Biochemist: This site on the DUF7296 domain-containing protein from Bacillales is nearly all loops, mixing acidic side chains with tyrosines, asparagines and cysteines. How does a 78-residue minibinder cover the greasy parts while satisfying the polar groups beside them?

The target: MSLKYYTAHQNNSGGYFIQNNDVRETVIIQANNVEDALKKLEMITEDYSEYCPCCGERWSEYWDDEDGTEQPMIYGENVYETSPTMFRESAIIYHADGRKEIVVHESKGDI

The starting binder: SVKSIILKLKHLIHQLSQRKHPGHQEELIFEIRILILMWLEIMKNIHHEDYDPEELKKEKEAVIEGIELIEKVEKANQ

In silico complex, binder last:
Amino acid sequence: MSLKYYTAHQNNSGGYFIQNNDVRETVIIQANNVEDALKKLEMITEDYSEYCPCCGERWSEYWDDEDGTEQPMIYGENVYETSPTMFRESAIIYHADGRKEIVVHESKGDI
Amino acid sequence: SVKSIILKLKHLIHQLSQRKHPGHQEELIFEIRILILMWLEIMKNIHHEDYDPEELKKEKEAVIEGIELIEKVEKANQ
Repeated sequence: MSLKYYTAHQNNSGGYFIQNNDVRETVIIQANNVEDALKKLEMITEDYSEYCPCCGERWSEYWDDEDGTEQPMIYGENVYETSPTMFRESAIIYHADGRKEIVVHESKGDI
Repeated sequence: SVKSIILKLKHLIHQLSQRKHPGHQEELIFEIRILILMWLEIMKNIHHEDYDPEELKKEKEAVIEGIELIEKVEKANQ
């Protein structure tokens, strides 16, 4: 069986990230292969696509690992345990069973 | 971890290669430099015999790519 997690990242087109209940800085997709993950990513991001003359597309095909991982990861680290330097503010996981799971790193910038 | 630093570095290099606005480029350049400094600090403390030479070569190539891209972008913004 080949269900794996595929991790994609949003470009900060226009100097910001779109973060809501559909997309976050990082989008992780459980799928049978990277090609299926791309189809899902395209559907998820269809309403959040943006061309920026300075930056290009908000969503491009770039995966942390095109072979996928056994668990949700960001830059090769477990999404639930990543450090603030490696993990921006949040990620969203689209599980194969249809569940959406938002992971927020609680590191505060208020000092 | 070294692997996470290099994976993020490669991603930010990819993003920088697509950016055209100097302000957005400057933010990415700052982050790339921080990742390179973190990598250098780790390499200063590593036991050479325990490190895979092929992985070290790939990591050096990624760091060099980042430095060269930064220089190219900064020259273009003069």

Structural biologist: Every structure and binding outcome here is a computational prediction, not a measurement. The binder's first helix lies against target Y62 and Y75, and the following loop reaches target N12, C54 and C55. Each swap changes the binder and is compared with the baseline, the best design so far.

Biochemist: Take the mutant with K8→M and R19→H. Does binding drop?

Structural biologist: Yes, predicted binding drops, so the baseline stands. In the first helix, binder K8 rests against target Y75 and M86 and hydrogen-bonds to the T85 backbone. In the loop, binder R19 hydrogen-bonds to target N12 and touches C55. The mutant has no reliable placement, and I can't separate the two effects.

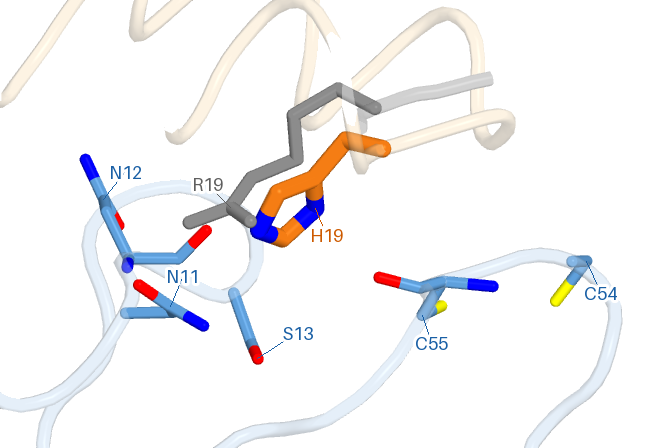
R19→H near target N11, N12 and C55, with the old side chain gray, the new one orange and target residues blue. Only one of the repeated predictions is pictured each time, with dashes for its possible hydrogen bonds; the discussion ignores those that don't recur across predictions.

Biochemist: Would I5→M bind better or worse than the baseline?

Structural biologist: Neither; it is predicted to be about the same, and isn't kept. Binder I5, in the first helix, only grazes target M86, and methionine finds no lasting partner. Exchanging greasy side chains at this fringe seems to matter little.

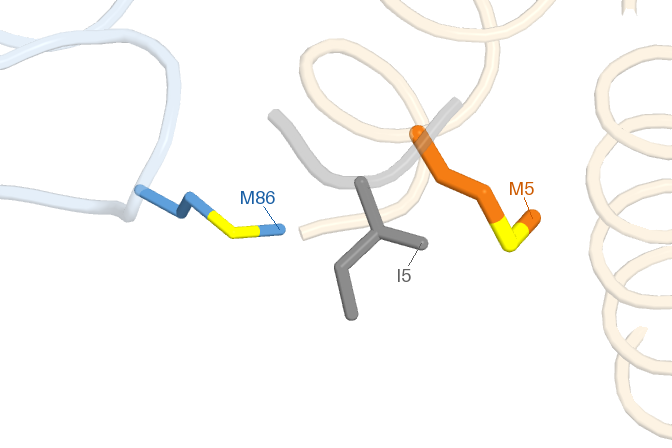
I5→M beside target M86.

Biochemist: Is L7→I with W39→Y an upgrade?

Structural biologist: More of a sidegrade in the predictions, so the baseline stays. Binder L7 lies against target Y75, and isoleucine, which branches nearer the backbone, touches both Y75 and D64. Position 39, in the binder's second helix, makes no stable target contact with either ring.

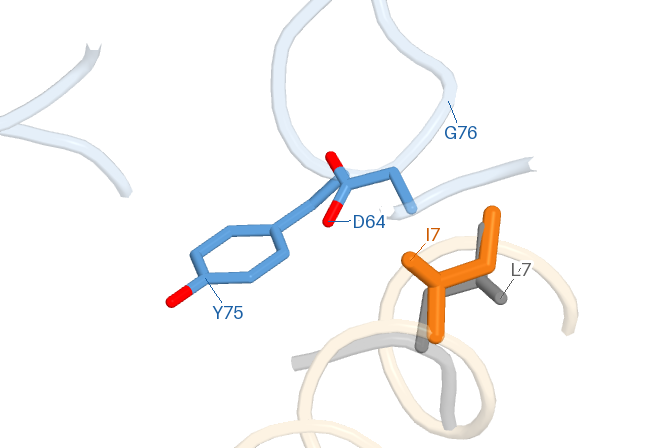
L7→I near target D64, Y75 and G76.

Biochemist: In what direction, if any, would S4→R with R19→H move binding?

Structural biologist: Downward, as modelled, and the pair is dropped. Binder S4, early in the first helix, hydrogen-bonds to target E77 and the Y75 backbone. The mutant can't be placed with confidence, so its contacts are unknown. Both losing pairs contain R19→H, which casts suspicion on it in this background without isolating it.

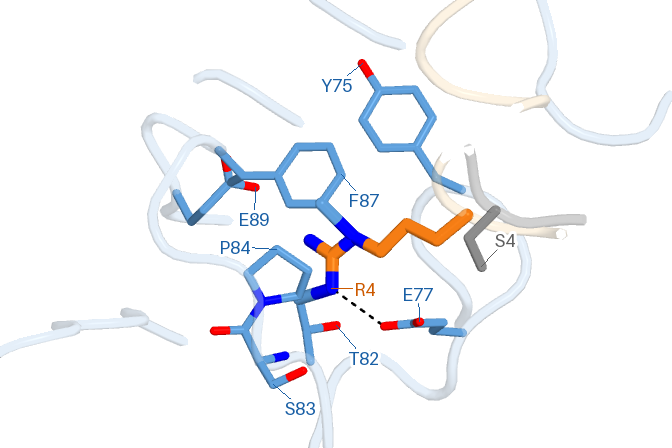
S4→R with target Y75, E77 and nearby residues.

Biochemist: Does K8→E with Q15→L make this a weaker binder?

Structural biologist: Yes, it is predicted to be weaker, and neither swap stays. Leucine can't supply the side-chain hydrogen bond from Q15, in the binder's first helix, to target N11. Glutamate can't replace lysine as a donor to the target's T85 backbone. Either might hurt, but there is no trustworthy pose to inspect.

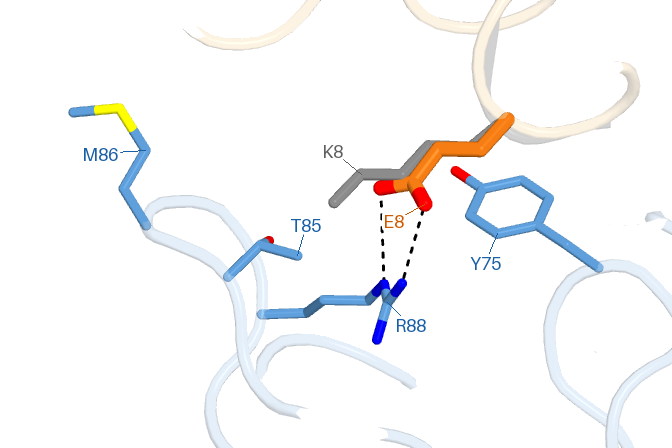
K8→E near target Y75, T85, M86 and R88.

Biochemist: Judge K8→E paired with E31→K. Does binding fall?

Structural biologist: Yes, computed binding falls, leaving the baseline unchanged. Binder E31, in the second helix, has no steady target partner, so K8→E is the likelier cause. A carboxylate may sit poorly against target Y75 and M86, though this mutant's position is also uncertain.

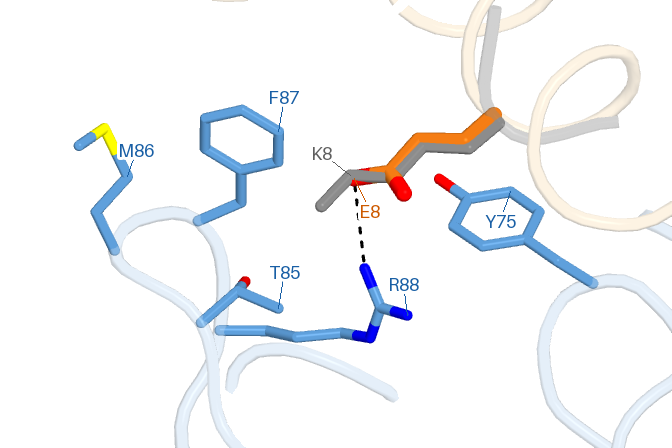
K8→E with target Y75, M86, F87 and R88.

Biochemist: Would L7→I together with K8→M bind better or worse?

Structural biologist: Better, by prediction, and this becomes the baseline. Binder I7 touches target D64 as well as Y75. Binder M8 stays against target Y75 but gives up lysine's contacts with T85 and M86. Elsewhere, binder K10 gains a backbone hydrogen bond to target Y62, and binder R19 replaces Q15 as the partner of target N11. An uncharged, flexible chain may suit the tyrosine ring, but neither swap earns the credit alone.

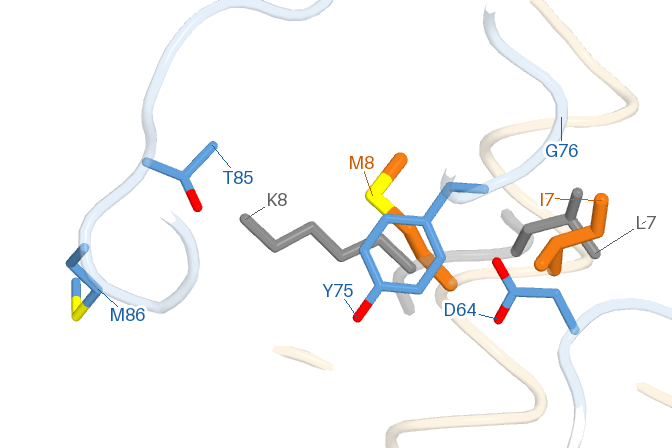
L7→I and K8→M near target D64, Y75 and M86.

Biochemist: Is R19→S with H21→D an upgrade?

Structural biologist: No, a large predicted downgrade, and it is discarded. Binder R19 hydrogen-bonds to target N11, N12 and the C55 backbone, while its loop neighbor H21 leans on target C54. No dependable pose emerges. Serine is probably too short to span those partners, and aspartate puts a charge where a ring used to pack.

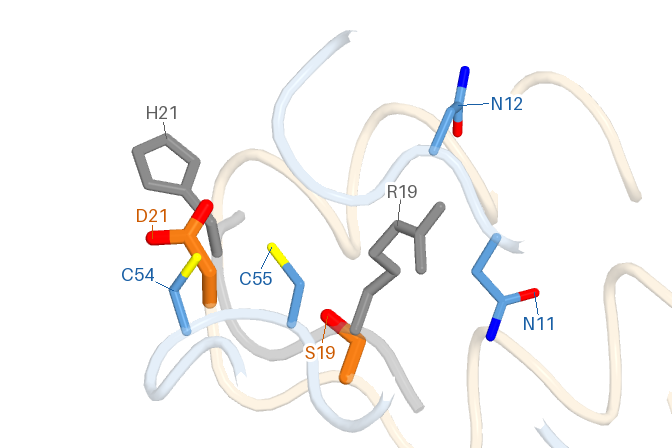
R19→S and H21→D near target N11, N12, C54 and C55.

Biochemist: Which way, if any, would R19→T with H24→V move binding?

Structural biologist: Sharply downward in the predictions, so the baseline holds. Binder H24, in the second helix, touches target C54, and valine might lose that contact. Threonine, like serine, probably lacks the reach for binder R19's hydrogen bonds. Without a reliable complex, both ideas remain inferences.

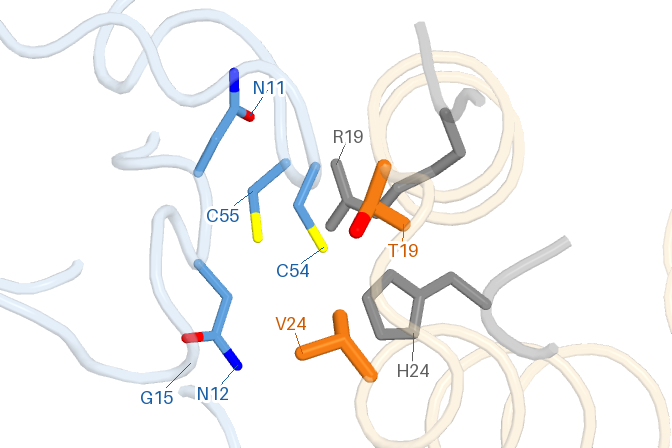
R19→T and H24→V near target N11, N12, C54 and C55.

Biochemist: Can you tell me whether S4→R with Q18→L weakens the binder?

Structural biologist: It is predicted to be stronger, in fact, and both swaps join the baseline. Binder R4 trades serine's hydrogen bonds for packing against target Y75 and a salt bridge with E77, despite approaching the target's positive R88. At the helix's other end, binder Q18 skims target C55 and G56, while leucine lightly brushes a wider patch including N11 and S60. The salt bridge is an appealing explanation, but leucine may contribute.

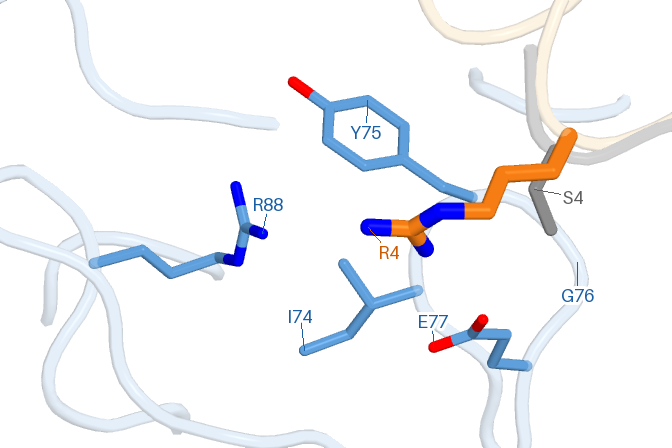
S4→R near target Y75, E77 and R88.

Biochemist: Consider R4→S with I7→Y. Does binding drop?

Structural biologist: Yes, modelled binding drops steeply, and the pair is rejected. Serine can't keep the salt bridge to target E77, and tyrosine may be too bulky where binder I7 fits against target D64 and Y75. With no convincing pose, I can't divide the blame.

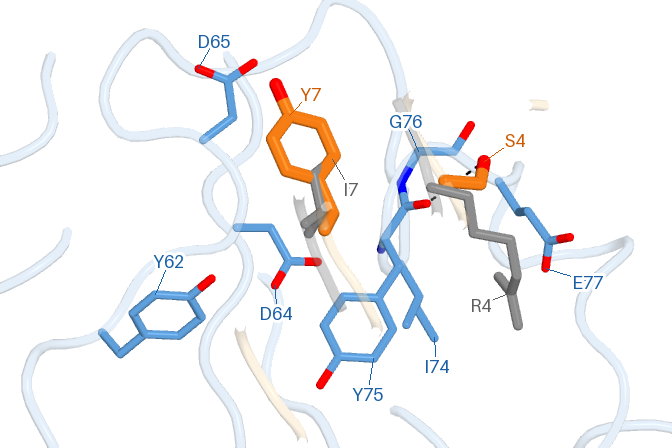
I7→Y and R4→S near target Y62, D64, Y75 and E77.

Biochemist: Would K3→H bind better or worse than the baseline?

Structural biologist: Far worse, as computed, so lysine stays. Binder K3, near the start of the first helix, just brushes target D65, and histidine just brushes target G76. Losing a positive charge near an acidic patch could matter, but these faint contacts don't explain so large a loss.

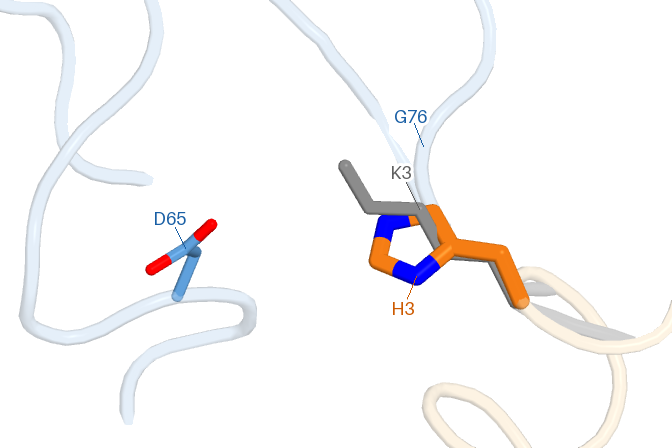
K3→H near target D65 and G76.

Biochemist: Is R4→I an upgrade?

Structural biologist: No, a severe predicted downgrade, and arginine remains. Binder R4 offers a long chain to target Y75 and a charged tip to E77. Isoleucine has neither the reach nor the charge, and the mutant finds no secure placement. This single swap suggests that greasiness alone is insufficient here.

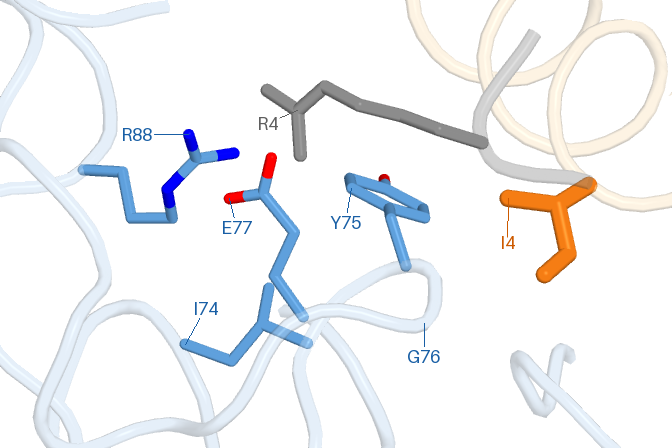
R4→I near target Y75, E77 and R88.

Biochemist: Where would H11→Y with R19→M take binding?

Structural biologist: Far downward, by prediction, so neither is kept. Binder H11, midway along the first helix, nestles among target H9, Y62 and Y75 and hydrogen-bonds to Y75. Tyrosine may crowd that space, while methionine lacks the donors of binder R19. The mutant's pose is too uncertain to say which matters more.

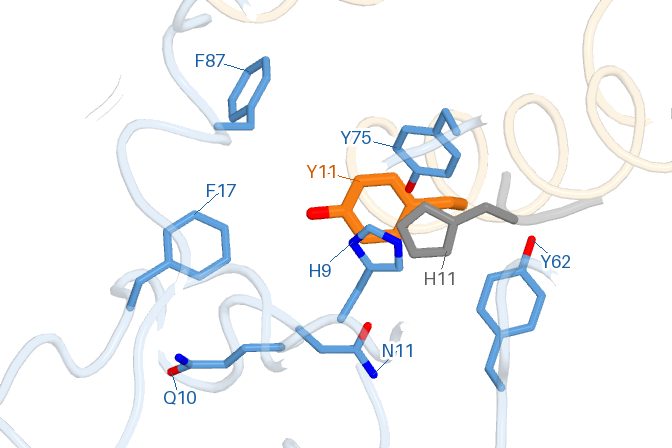
H11→Y among target H9, Y62 and Y75.

Biochemist: Does S17→K make a weaker binder?

Structural biologist: No, it is expected to bind more strongly, and becomes the baseline. Neither serine nor lysine at this spot late in the first helix has a steady target contact, so contacts don't explain the gain. Longer-range attraction to the acidic target or lysine's greater helix preference might contribute.

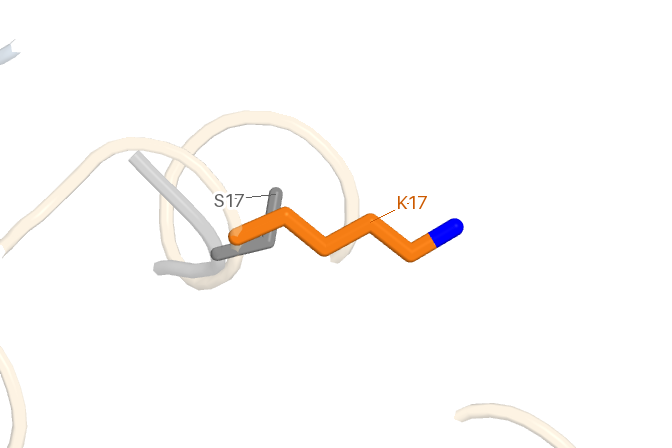
S17→K, with no target residue close enough to draw.

Biochemist: Judge K10→S with R19→H. Does binding drop?

Structural biologist: No, predicted binding climbs, and both swaps carry forward. Binder H19 retains arginine's hydrogen bonds to target N11, N12 and the C55 backbone. In the first helix, binder K10 grazes target Y62 and D64, and serine grazes only Y62. Binder K20 loses packing against target P53 and C54, so the contacts offer no clear reason for the gain. R19→H also appears in two earlier losing pairs, suggesting that its effect depends on the surrounding sequence.

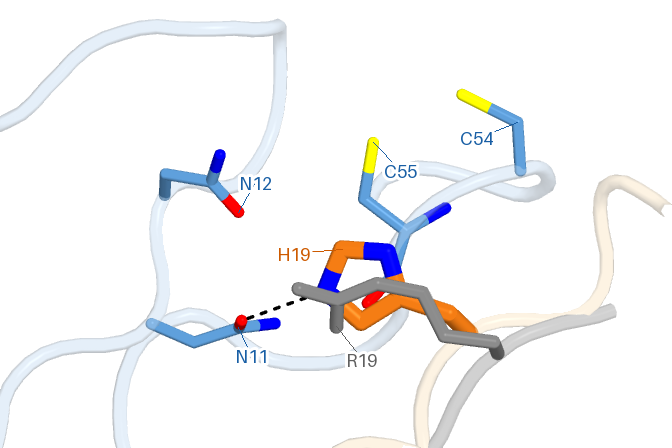
R19→H near target N11, N12, C54 and C55.

Biochemist: Would L18→H bind better or worse?

Structural biologist: Much worse in the predictions, so leucine stays. In this baseline, binder L18 sits against target N11, whereas histidine only skims target C54, C55 and G56. Binder H19 also loses its hydrogen bonds to target N11 and the C55 backbone. Leucine may therefore help hold its neighbor in position.

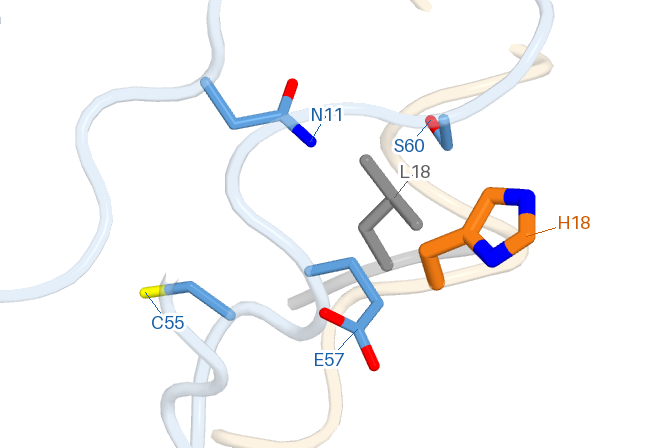
L18→H near target N11, C55, E57 and S60.

Biochemist: Which design comes out best overall?

Structural biologist: The one carrying S4→R, L7→I, K8→M, K10→S, S17→K, Q18→L and R19→H. It is predicted to bind far better than the start, with a confidently modelled interface.

Its sequence: SVKRIIIMLSHLIHQLKLHKHPGHQEELIFEIRILILMWLEIMKNIHHEDYDPEELKKEKEAVIEGIELIEKVEKANQ

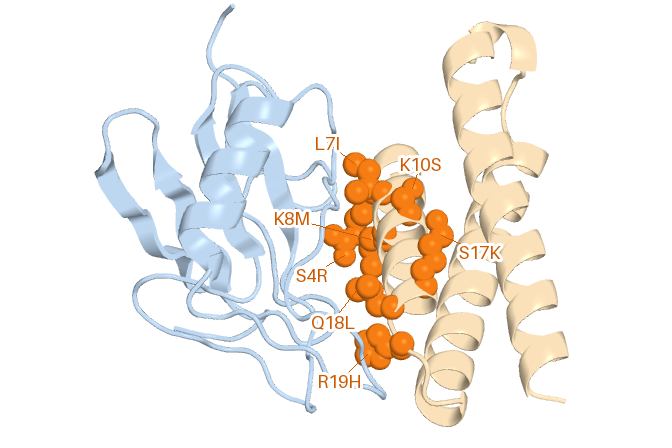
The whole final complex, with the target pale blue, the binder pale orange and side chains that differ from the start as orange spheres.

Biochemist: So what does this target want from a binder?

Structural biologist: The predictions favor a helix that covers the target's tyrosines. That means a long, positive side chain at binder position 4 for target E77, and moderately sized hydrophobic ones at 7 and 8 against target Y75. Binder H11 fits among target H9, Y62 and Y75, binder L12 meets target M86, and binder H14 reaches target S60 and Y62, though no single swap tests those three.

Around the loop, they favor leucine at binder position 18 against target N11, beside a hydrogen-bonding side chain at 19, arginine or in some backgrounds histidine, that spans target N11, N12 and C55. Binder K20 and H21 add backbone hydrogen bonds to target C54. Lysines at binder positions 3 and 17 are favored despite little or no direct contact.

The clearest things to avoid in the binder are isoleucine at 4 and histidine at 3 or 18. With less certainty, because the swaps come in pairs, the predictions also disfavor tyrosine at 7 or 11, acids at 8 or 21, and short or nonpolar side chains at 19.